The target was a bacterial nuclear transport factor 2 family protein.

Target sequence: MDLRELEAIKRLKYQYLRCLDQKRWEEIATCFTEDATCSYSGGRYAFSGRAAIVDFLRKAMGAPSFHSSHRVHHPEIDFTSPTSAVGVWALEDVVIETRAQITIRGAAWYRDEYVKQDGVWRIRSTGYERTYEEHESRKDRPGLRLTASAWEKVD

Starting nanobody (VHH), numbered sequentially along its chain: QVQLVESGGGLVQAGDSLRLSCAASGRTSSIYVVAWFRQAPGKEREFVAAIRWSTELPYYADSVRGRFTISKDNAKNTVNLRMNSLKSEDTAIYYCAASTNMGIKYLILAEDYDYWGQGTQVTVSS

The predicted pose of the binder on its target:
Amino acid sequence: MDLRELEAIKRLKYQYLRCLDQKRWEEIATCFTEDATCSYSGGRYAFSGRAAIVDFLRKAMGAPSFHSSHRVHHPEIDFTSPTSAVGVWALEDVVIETRAQITIRGAAWYRDEYVKQDGVWRIRSTGYERTYEEHESRKDRPGLRLTASAWEKVD
Amino acid sequence: QVQLVESGGGLVQAGDSLRLSCAASGRTSSIYVVAWFRQAPGKEREFVAAIRWSTELPYYADSVRGRFTISKDNAKNTVNLRMNSLKSEDTAIYYCAASTNMGIKYLILAEDYDYWGQGTQVTVSS
């Protein structure tokens, strides 16, 4: 097992999730192969092609009212060839949507496929299925205040 | 101490579908990965698809991606290969193989698999 290649794949996944939470849509595109596919929420949102995936992510998560934190853990990564690998990751995420006044919490499992193109690892396929997901109205908690946001003014 | 028996091969027409099965017995709890390989006359054995035993994460050779599906039936300890849109170049003896070694180098390397079935013939006529 080549530990440098393993760490490169981990950094790719970390970059993808950081870009997602920081709304870096141009940079997130570089994480994908041109022909990448995705299957989010167990296939409810599935797209083929890098441009289609990035367009979806920008529309779904780009609003200033949308706040996300995606955390992944304990990956199991298998190299399939010198230039390809597959991986499973645990996901725990929180979304705060201030326009809708909801908090979403959940856990899921990512199933990813990676390829190395011209010395660079990229995502060829990504997707997840939820273990659970909870929606909570923030209006039911009058003492709950969002006191900091990178995207919008807060009181 | 893992035994593998393939079944489901046969003669089909191009465009048809076929389902191969690999029944695993013995110390199946020690299986790490199961794969299908194939060998056409006069060619070297080549990787087709693999499935990680515990996570059921699949991987496919590019030549079959989108046409073949590998899956595991936990109740029967059986790995299935559903082959759709078959082509004449899919004609081969298909072998089921297993490894119990978590330190496998690459899933496509036949040398990394310790247990093999006897093979089942798939013939796709035009």
């Amino acid at each position: 097992m080549d530990l440098r290649e393993l760490e490169a794949i981990k950094r790719l996944k970390y970059q993808y999730l950081r870009c997602l939470d920081q709304k870096r849509w141009e940079e997130i595109a570089t994480c994908f192969t041109e022909d990448a596919t995705c299957s989010y929420s167990g296939g409810r949102y599935a797209f083929s092609g890098r441009a289609a995936i990035v367009d979806f992510l920008r529309k779904a998560m780009g609003a200033p009212s949308f706040h996300s934190s995606h955390r992944v853990h304990h990956p199991e990564i298998d190299f399939t060839s010198p230039t390809s690998a597959v991986g499973v990751w645990a996901l725990e995420d929180v979304v705060i949507e201030t326009r809708a006044q909801i908090t979403i919490r959940g856990a899921a499992w990512y199933r990813d496929e990676y390829v190395k193109q011209d010395g660079v690892w990229r995502i060829r396929s990504t997707g997840y299925e939820r273990t659970y997901e909870e929606h909570e109205s923030r209006k039911d908690r009058p003492g709950l205040r969002l006191t900091a946001s990178a995207w919008e003014k807060v009181d | 101490q893992v035994q593998l028996v393939e079944s489901g091969g046969g003669l089909v027409q191009a465009g048809d579908s076929l389902r191969l099965s690999c029944a695993a017995s013995g110390r199946t709890s020690s299986i790490y990965v199961v794969a299908w390989f194939r060998q056409a006359p006069g060619k070297e054995r080549e990787f087709v698809a693999a499935i990680r035993w515990s996570t059921e994460l699949p991987y496919y050779a590019d030549s079959v991606r989108g046409r073949f599906t590998i899956s595991k039936d936990n109740a029967k300890n059986t790995v299935n290969l559903r082959m759709n849109s078959l082509k004449s170049e899919d004609t081969a003896i298909y072998y089921c193989a297993a490894s119990t070694n978590m330190g496998i180098k690459y899933l496509i390397l036949a040398e990394d698999y310790d247990y093999w079935g006897q093979g089942t013939q798939v013939t796709v006529s035009s």

Every structure and binding outcome described here was predicted by computer rather than measured.

## Mutant 1: R52A

Arg52, in the binder's CDR2, formed salt bridges with target Glu76 and Asp78, and R52A cut its side chain back to a methyl group. The verdict was that predicted binding worsened. The mutant could not be placed reliably on the target, probably because the two acidic residues had lost their positive partner. The starting design remained the incumbent, the best so far and the basis for the next mutant.

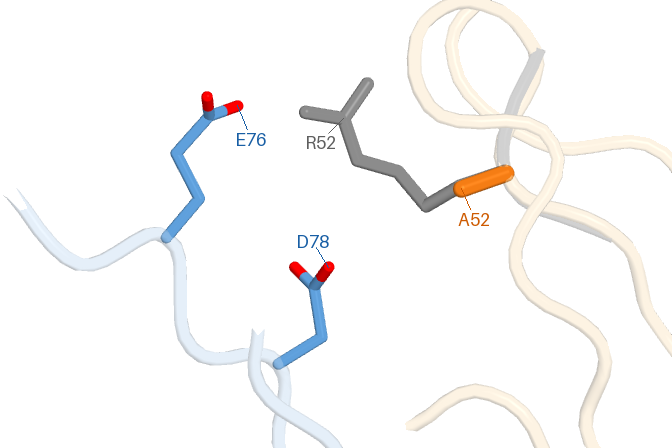
R52A laid onto the earlier pose, with the old side chain gray, the new one orange and target Glu76 and Asp78 blue. In every panel, a dashed line is a polar contact in that particular model; the discussion ignores those that don't recur across predictions.

## Mutant 2: E56I

E56I put a hydrophobic side chain in place of CDR2's Glu56, which only grazed target Arg111. The mutant was classified as affinity-neutral in the prediction. Ile56 made equally marginal contact, suggesting that the charge had contributed little. The incumbent was kept.

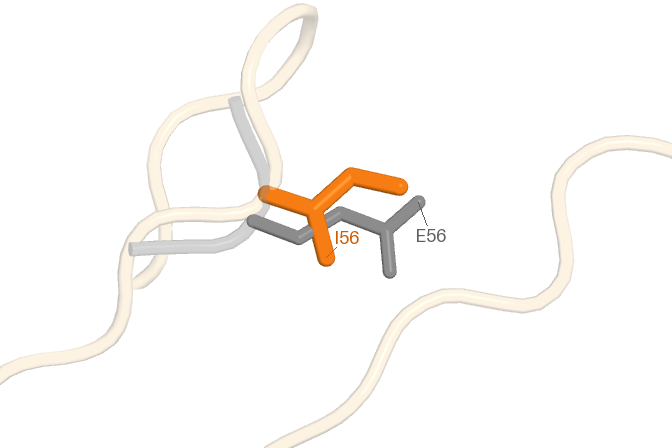
E56I, with no target residue near enough to draw.

## Mutant 3: L57M and L107P

L57M altered a CDR2 leucine that rested against target Val86, Gly87, Val88 and Arg111. L107P altered a CDR3 leucine that touched target Thr80 and shared a backbone hydrogen bond with Phe79. The pair's computed annotation was affinity-reducing, and no dependable binding mode emerged. Proline lacks an amide hydrogen and could have disrupted the backbone pairing, although methionine may also have fitted poorly. Neither substitution was retained.

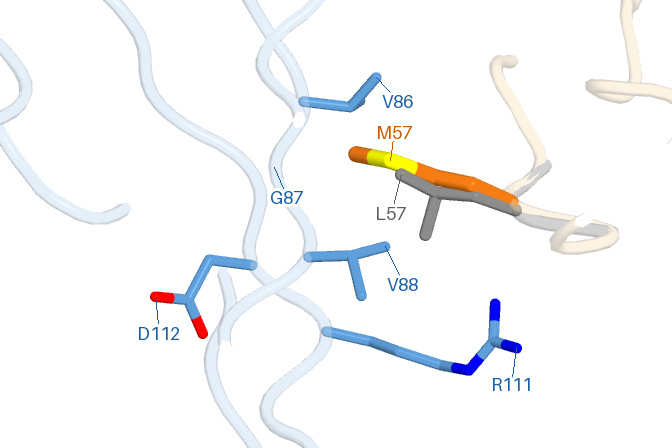
L57M laid onto the earlier pose, beside target Val86, Gly87, Val88, Arg111 and Asp112.

## Mutant 4: V33A and K105P

V33A shortened CDR1's Val33, which had no persistent target contact, while K105P replaced CDR3's Lys105, which brushed target Phe79. With both in the binder, predicted binding worsened, and the arrangement of the complex became uncertain. Alanine might have weakened internal packing, or proline might have distorted CDR3, but their effects could not be separated. The incumbent stood.

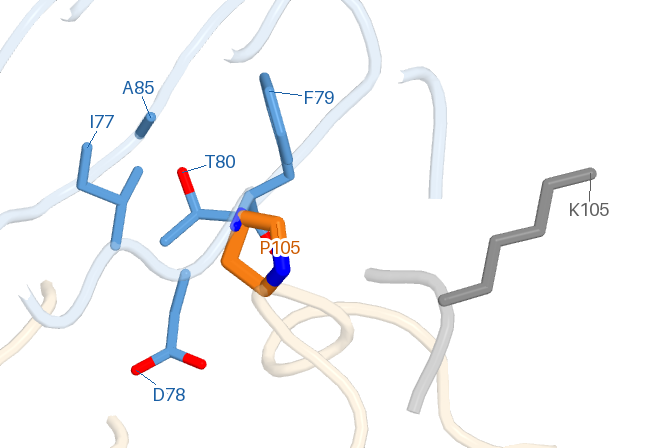
K105P superimposed on the earlier pose, with target Ile77, Asp78, Phe79, Thr80 and Ala85.

## Mutant 5: Y59R

Y59R replaced CDR2's Tyr59, which lay against target Thr80 and Val86 and hydrogen-bonded to Ser84. The prediction classified this mutant as affinity-reducing. It had no trustworthy orientation on the target, perhaps because a long, charged side chain was ill suited to that patch of small, uncharged residues. The substitution was dropped.

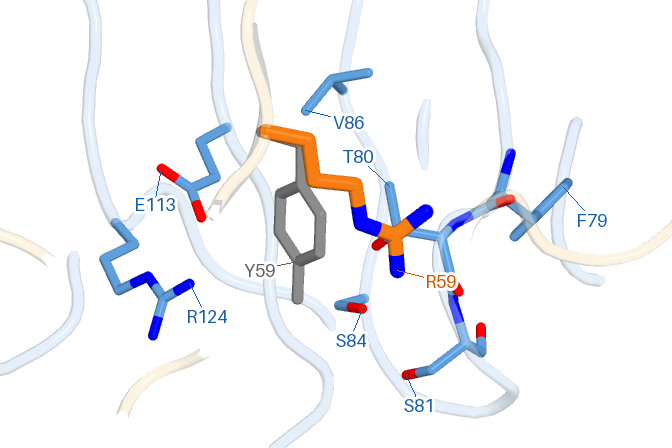
Y59R laid onto the earlier pose, among target residues including Thr80, Ser84, Val86, Glu113 and Arg124.

## Mutant 6: G103N and L109A

G103N and L109A changed two CDR3 residues, neither of which touched the target consistently. Together they were annotated as enhancing predicted affinity. The new residues also lacked lasting contacts, but CDR1's Tyr32, a hydrogen-bond partner of target Asp78 in the starting design, now packed against that residue. An indirect effect on loop shape was plausible, though neither substitution could be credited alone. The double mutant became the incumbent.

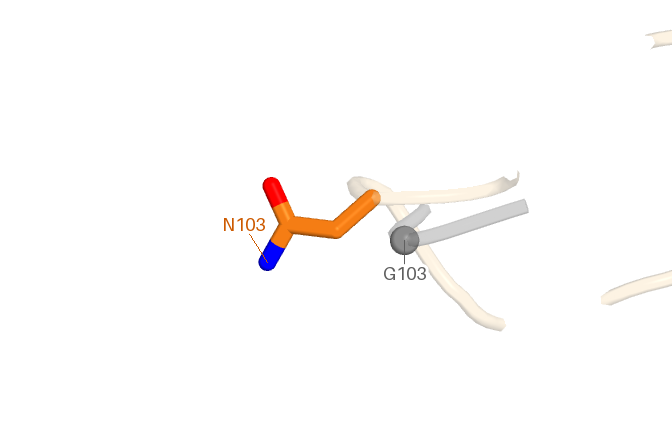
G103N, with no target residue within drawing distance.

## Mutant 7: K105I

K105I exchanged the binder's flexible, charged Lys105, in only glancing contact with target Phe79, for a branched hydrophobic residue. Predicted binding worsened sharply, and the complex could no longer be modelled with confidence. So faint a contact did not explain so large a loss. Isoleucine, like the proline tried earlier, restricts the backbone more than lysine does, so CDR3's shape may have suffered. Lys105 stayed.

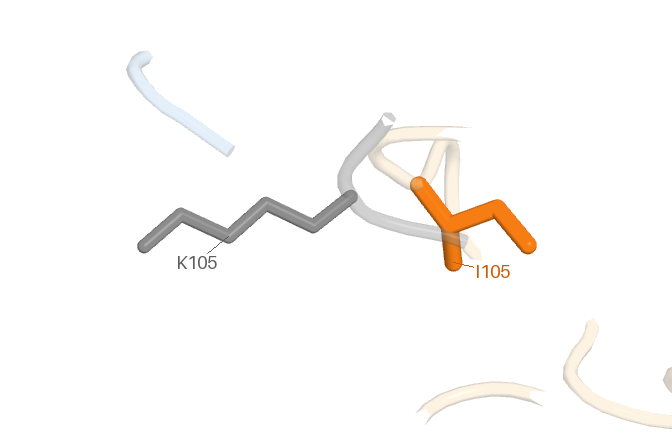
K105I, with no target residue close enough to appear.

## Mutant 8: N103Y

N103Y introduced an aromatic ring in place of the binder's Asn103, which had no regular partner on the target. Its computed classification was affinity-neutral. Tyr103 reached target Met1, but a chain terminus is often mobile, and contact with it may have offered little stabilization. The incumbent kept Asn103.

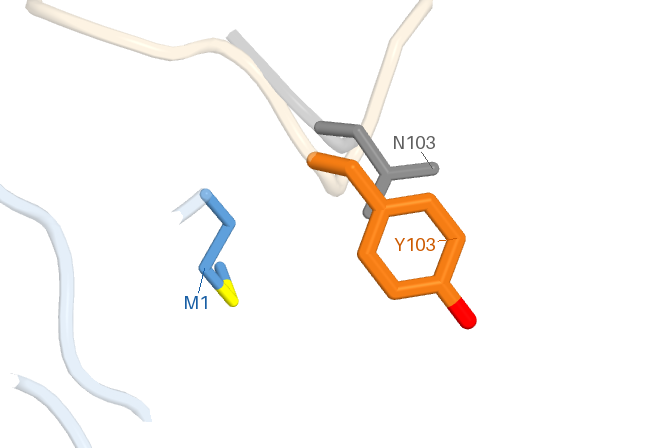
N103Y beside target Met1.

## Mutant 9: P58K

P58K replaced CDR2's Pro58, which just skimmed target Arg111. The predicted annotation was affinity-reducing. Lys58 found no stable partner, and other contacts shifted. Binder Tyr59 gained packing and a hydrogen bond with target Asp78, while binder Tyr32 lost its packing there. Binder Thr55 also lost its backbone hydrogen bond to target Arg111, and binder Leu57 left target Gly87. Proline's rigidity had probably held CDR2 in a useful shape, and Pro58 was retained.

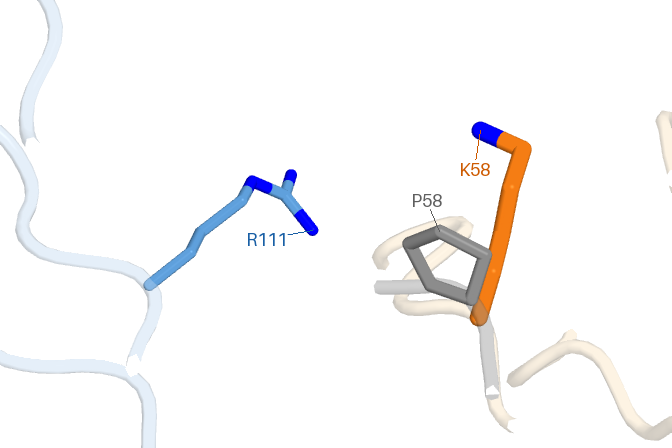
P58K near target Arg111.

## Mutant 10: Y59L

Y59L removed the ring and hydroxyl of the binder's Tyr59, which in this incumbent leaned on target Thr80 and Val86. Modelled binding worsened, leaving no convincing bound arrangement. Hydrophobic bulk alone apparently did not satisfy this site, where leucine's forked shape or lack of a polar group may have been a handicap. The incumbent was unchanged.

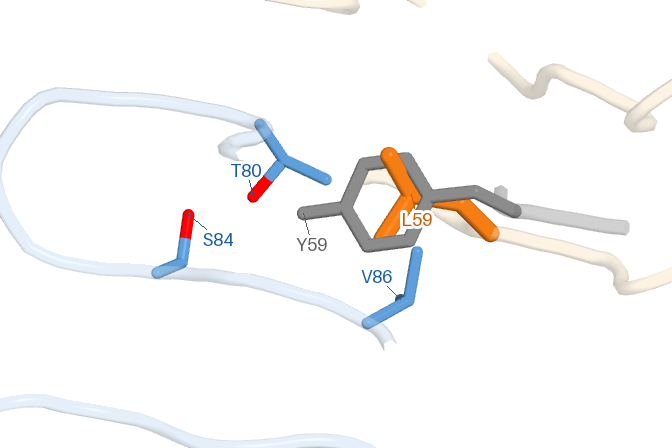
Y59L with target Thr80, Ser84 and Val86.

## Mutant 11: I108E

I108E placed an acid at CDR3's Ile108, which touched target Thr80 and Ser81 and was hydrogen-bonded to Thr80, backbone to backbone. The mutant was classified as affinity-enhancing in the prediction. Glu108 preserved the bond and packing with Thr80, though not the Ser81 contact, and binder Tyr59 gained a hydrogen bond to Thr80. No new salt bridge appeared, so glutamate may simply have suited these polar surroundings better. I108E joined G103N and L109A in the incumbent.

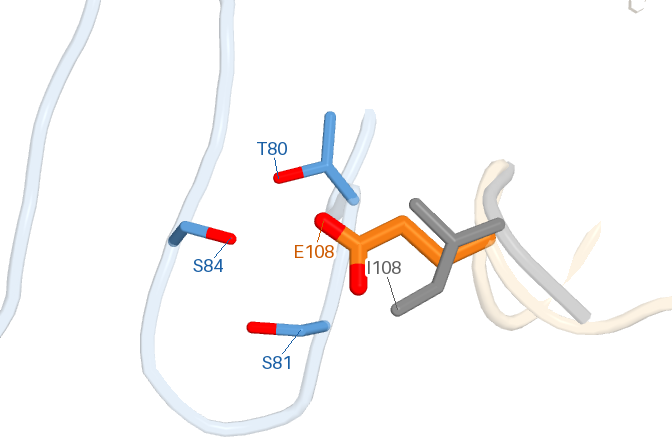
I108E alongside target Thr80, Ser81 and Ser84.

## Mutant 12: Y59S

Y59S shrank the binder's Tyr59, which at this stage hydrogen-bonded to target Thr80 and Ser84 and lay against Thr80 and Val86. Its computed annotation was strongly affinity-enhancing. Ser59 kept a hydrogen bond to Thr80 and contact with Val86. In the binder's framework, Phe47 settled against target Thr80 and Arg65 against target Arg124, while binder Leu107 added a backbone hydrogen bond with Thr80.

A small hydroxyl-bearing residue probably let the surfaces fit more closely while preserving a polar link, a combination that tyrosine, arginine and leucine could not offer. This mutant became the incumbent.

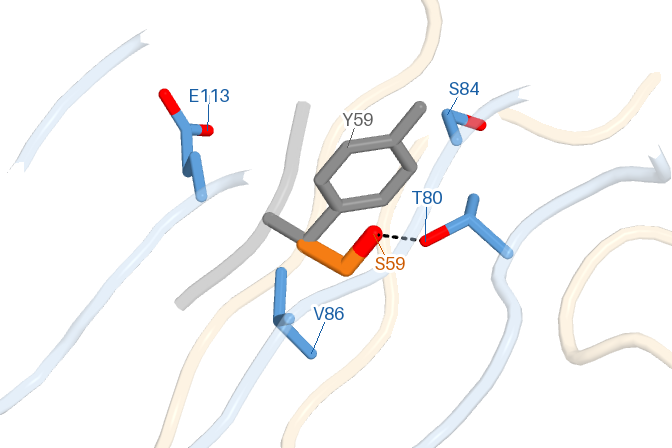
Y59S with target Thr80, Ser84, Val86 and Glu113.

## Mutant 13: L57Q and E108R

L57Q put a polar residue at binder Leu57, which covered target Val86, Gly87, Val88 and Arg111. E108R reversed the charge of binder Glu108, then touching target Thr80 and Ser81 and backbone-bonded to Thr80. Predicted binding worsened.

Gln57 gained a hydrogen bond to Arg111 but lost Gly87, while Arg108 kept its predecessor's contacts. Farther away, binder Tyr32 lost both its hydrogen bond and packing with target Asp78, and binder Arg52 lost its salt bridge to target Glu76. These losses likely outweighed the new bond, though either substitution could have caused them. Both were discarded.

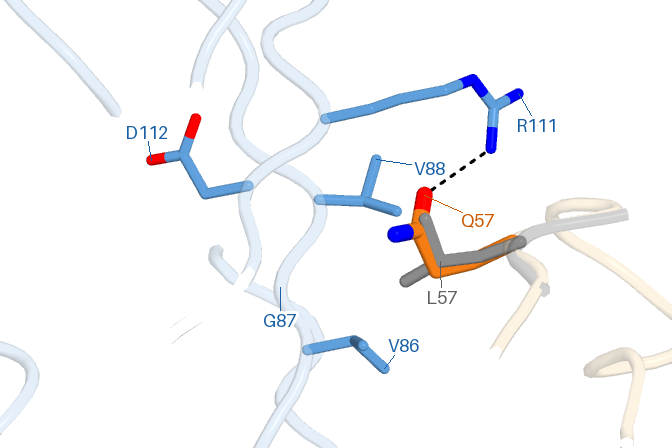
L57Q beside target Val86, Gly87, Val88, Arg111 and Asp112.

## Mutant 14: D114N

D114N neutralized CDR3's Asp114, which made no sustained contact with the target. The prediction classified the mutant as affinity-neutral. Asn114 was likewise unengaged, suggesting that this charge mattered little to the interface. The incumbent kept Asp114.

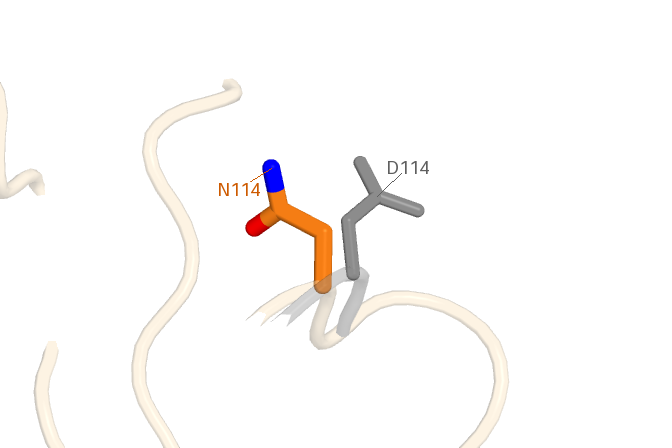
D114N, with no target residue near enough to show.

## Mutant 15: S59T

S59T added a methyl group to the binder's Ser59, which hydrogen-bonded to target Thr80 and touched Val86. The predicted annotation was affinity-neutral. Thr59 kept both interactions and added packing against Thr80, consistent with the idea that a compact side chain with a hydroxyl was what counted. Ser59 remained.

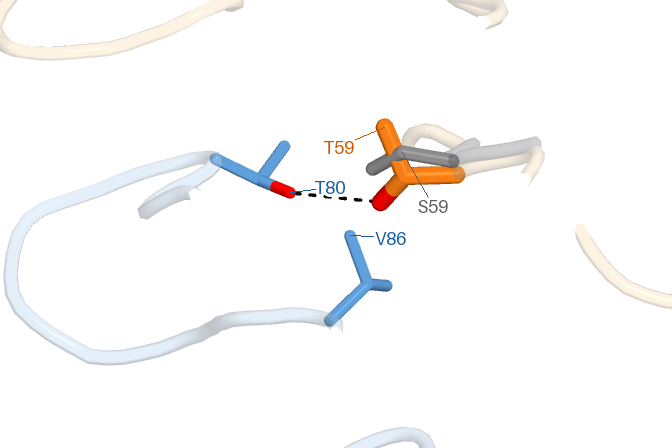
S59T with target Thr80 and Val86.

## The final design and what the predictions favor

The best design carried Y59S, G103N, I108E and L109A. It was predicted to bind far better than the starting nanobody, and its interface was modelled with confidence.

Final sequence: QVQLVESGGGLVQAGDSLRLSCAASGRTSSIYVVAWFRQAPGKEREFVAAIRWSTELPSYADSVRGRFTISKDNAKNTVNLRMNSLKSEDTAIYYCAASTNMNIKYLEAAEDYDYWGQGTQVTVSS

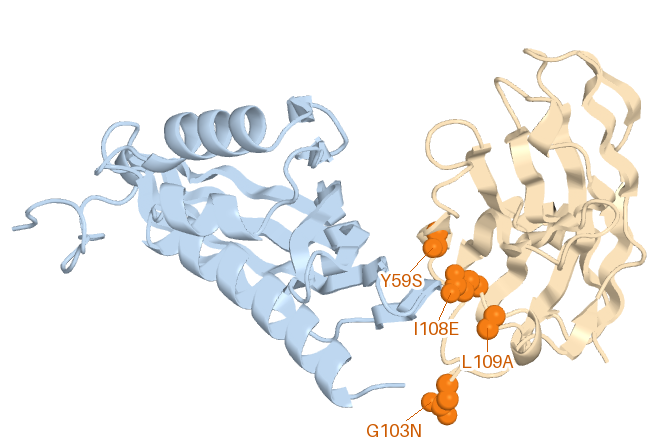
The whole final complex, with the target pale blue, the binder pale orange and the side chains that differ from the start as orange spheres.

Against this target, the predictions favor a binder that fits closely along the strand from Glu76 to Ser81. Its acidic residues call for a positive side chain at binder position 52, with binder Tyr32 also engaging target Asp78. In CDR3, Tyr106 lies across target Phe79 to Pro82, Leu107 pairs its backbone with target Phe79 and Thr80, and position 108 pairs with Thr80, preferring glutamate to isoleucine. Binder position 59 is best filled by serine or threonine, small residues able to hydrogen-bond to target Thr80.

On the other contacted strands, the favored design rests hydrophobic Leu57 on target Val86 to Val88 and links Thr55 to target Arg111 through a backbone hydrogen bond. Framework Asp62 and Arg65 form salt bridges with target Arg124 and Glu113, respectively, although no substitution tested them.

The predictions argue against removing the binder's charge at 52, placing arginine or leucine at 59, or replacing Pro58 and Lys105, which seem to matter despite their slight contacts. Proline at 107 and methionine or glutamine at 57 also warrant caution, though each was tried only alongside another substitution.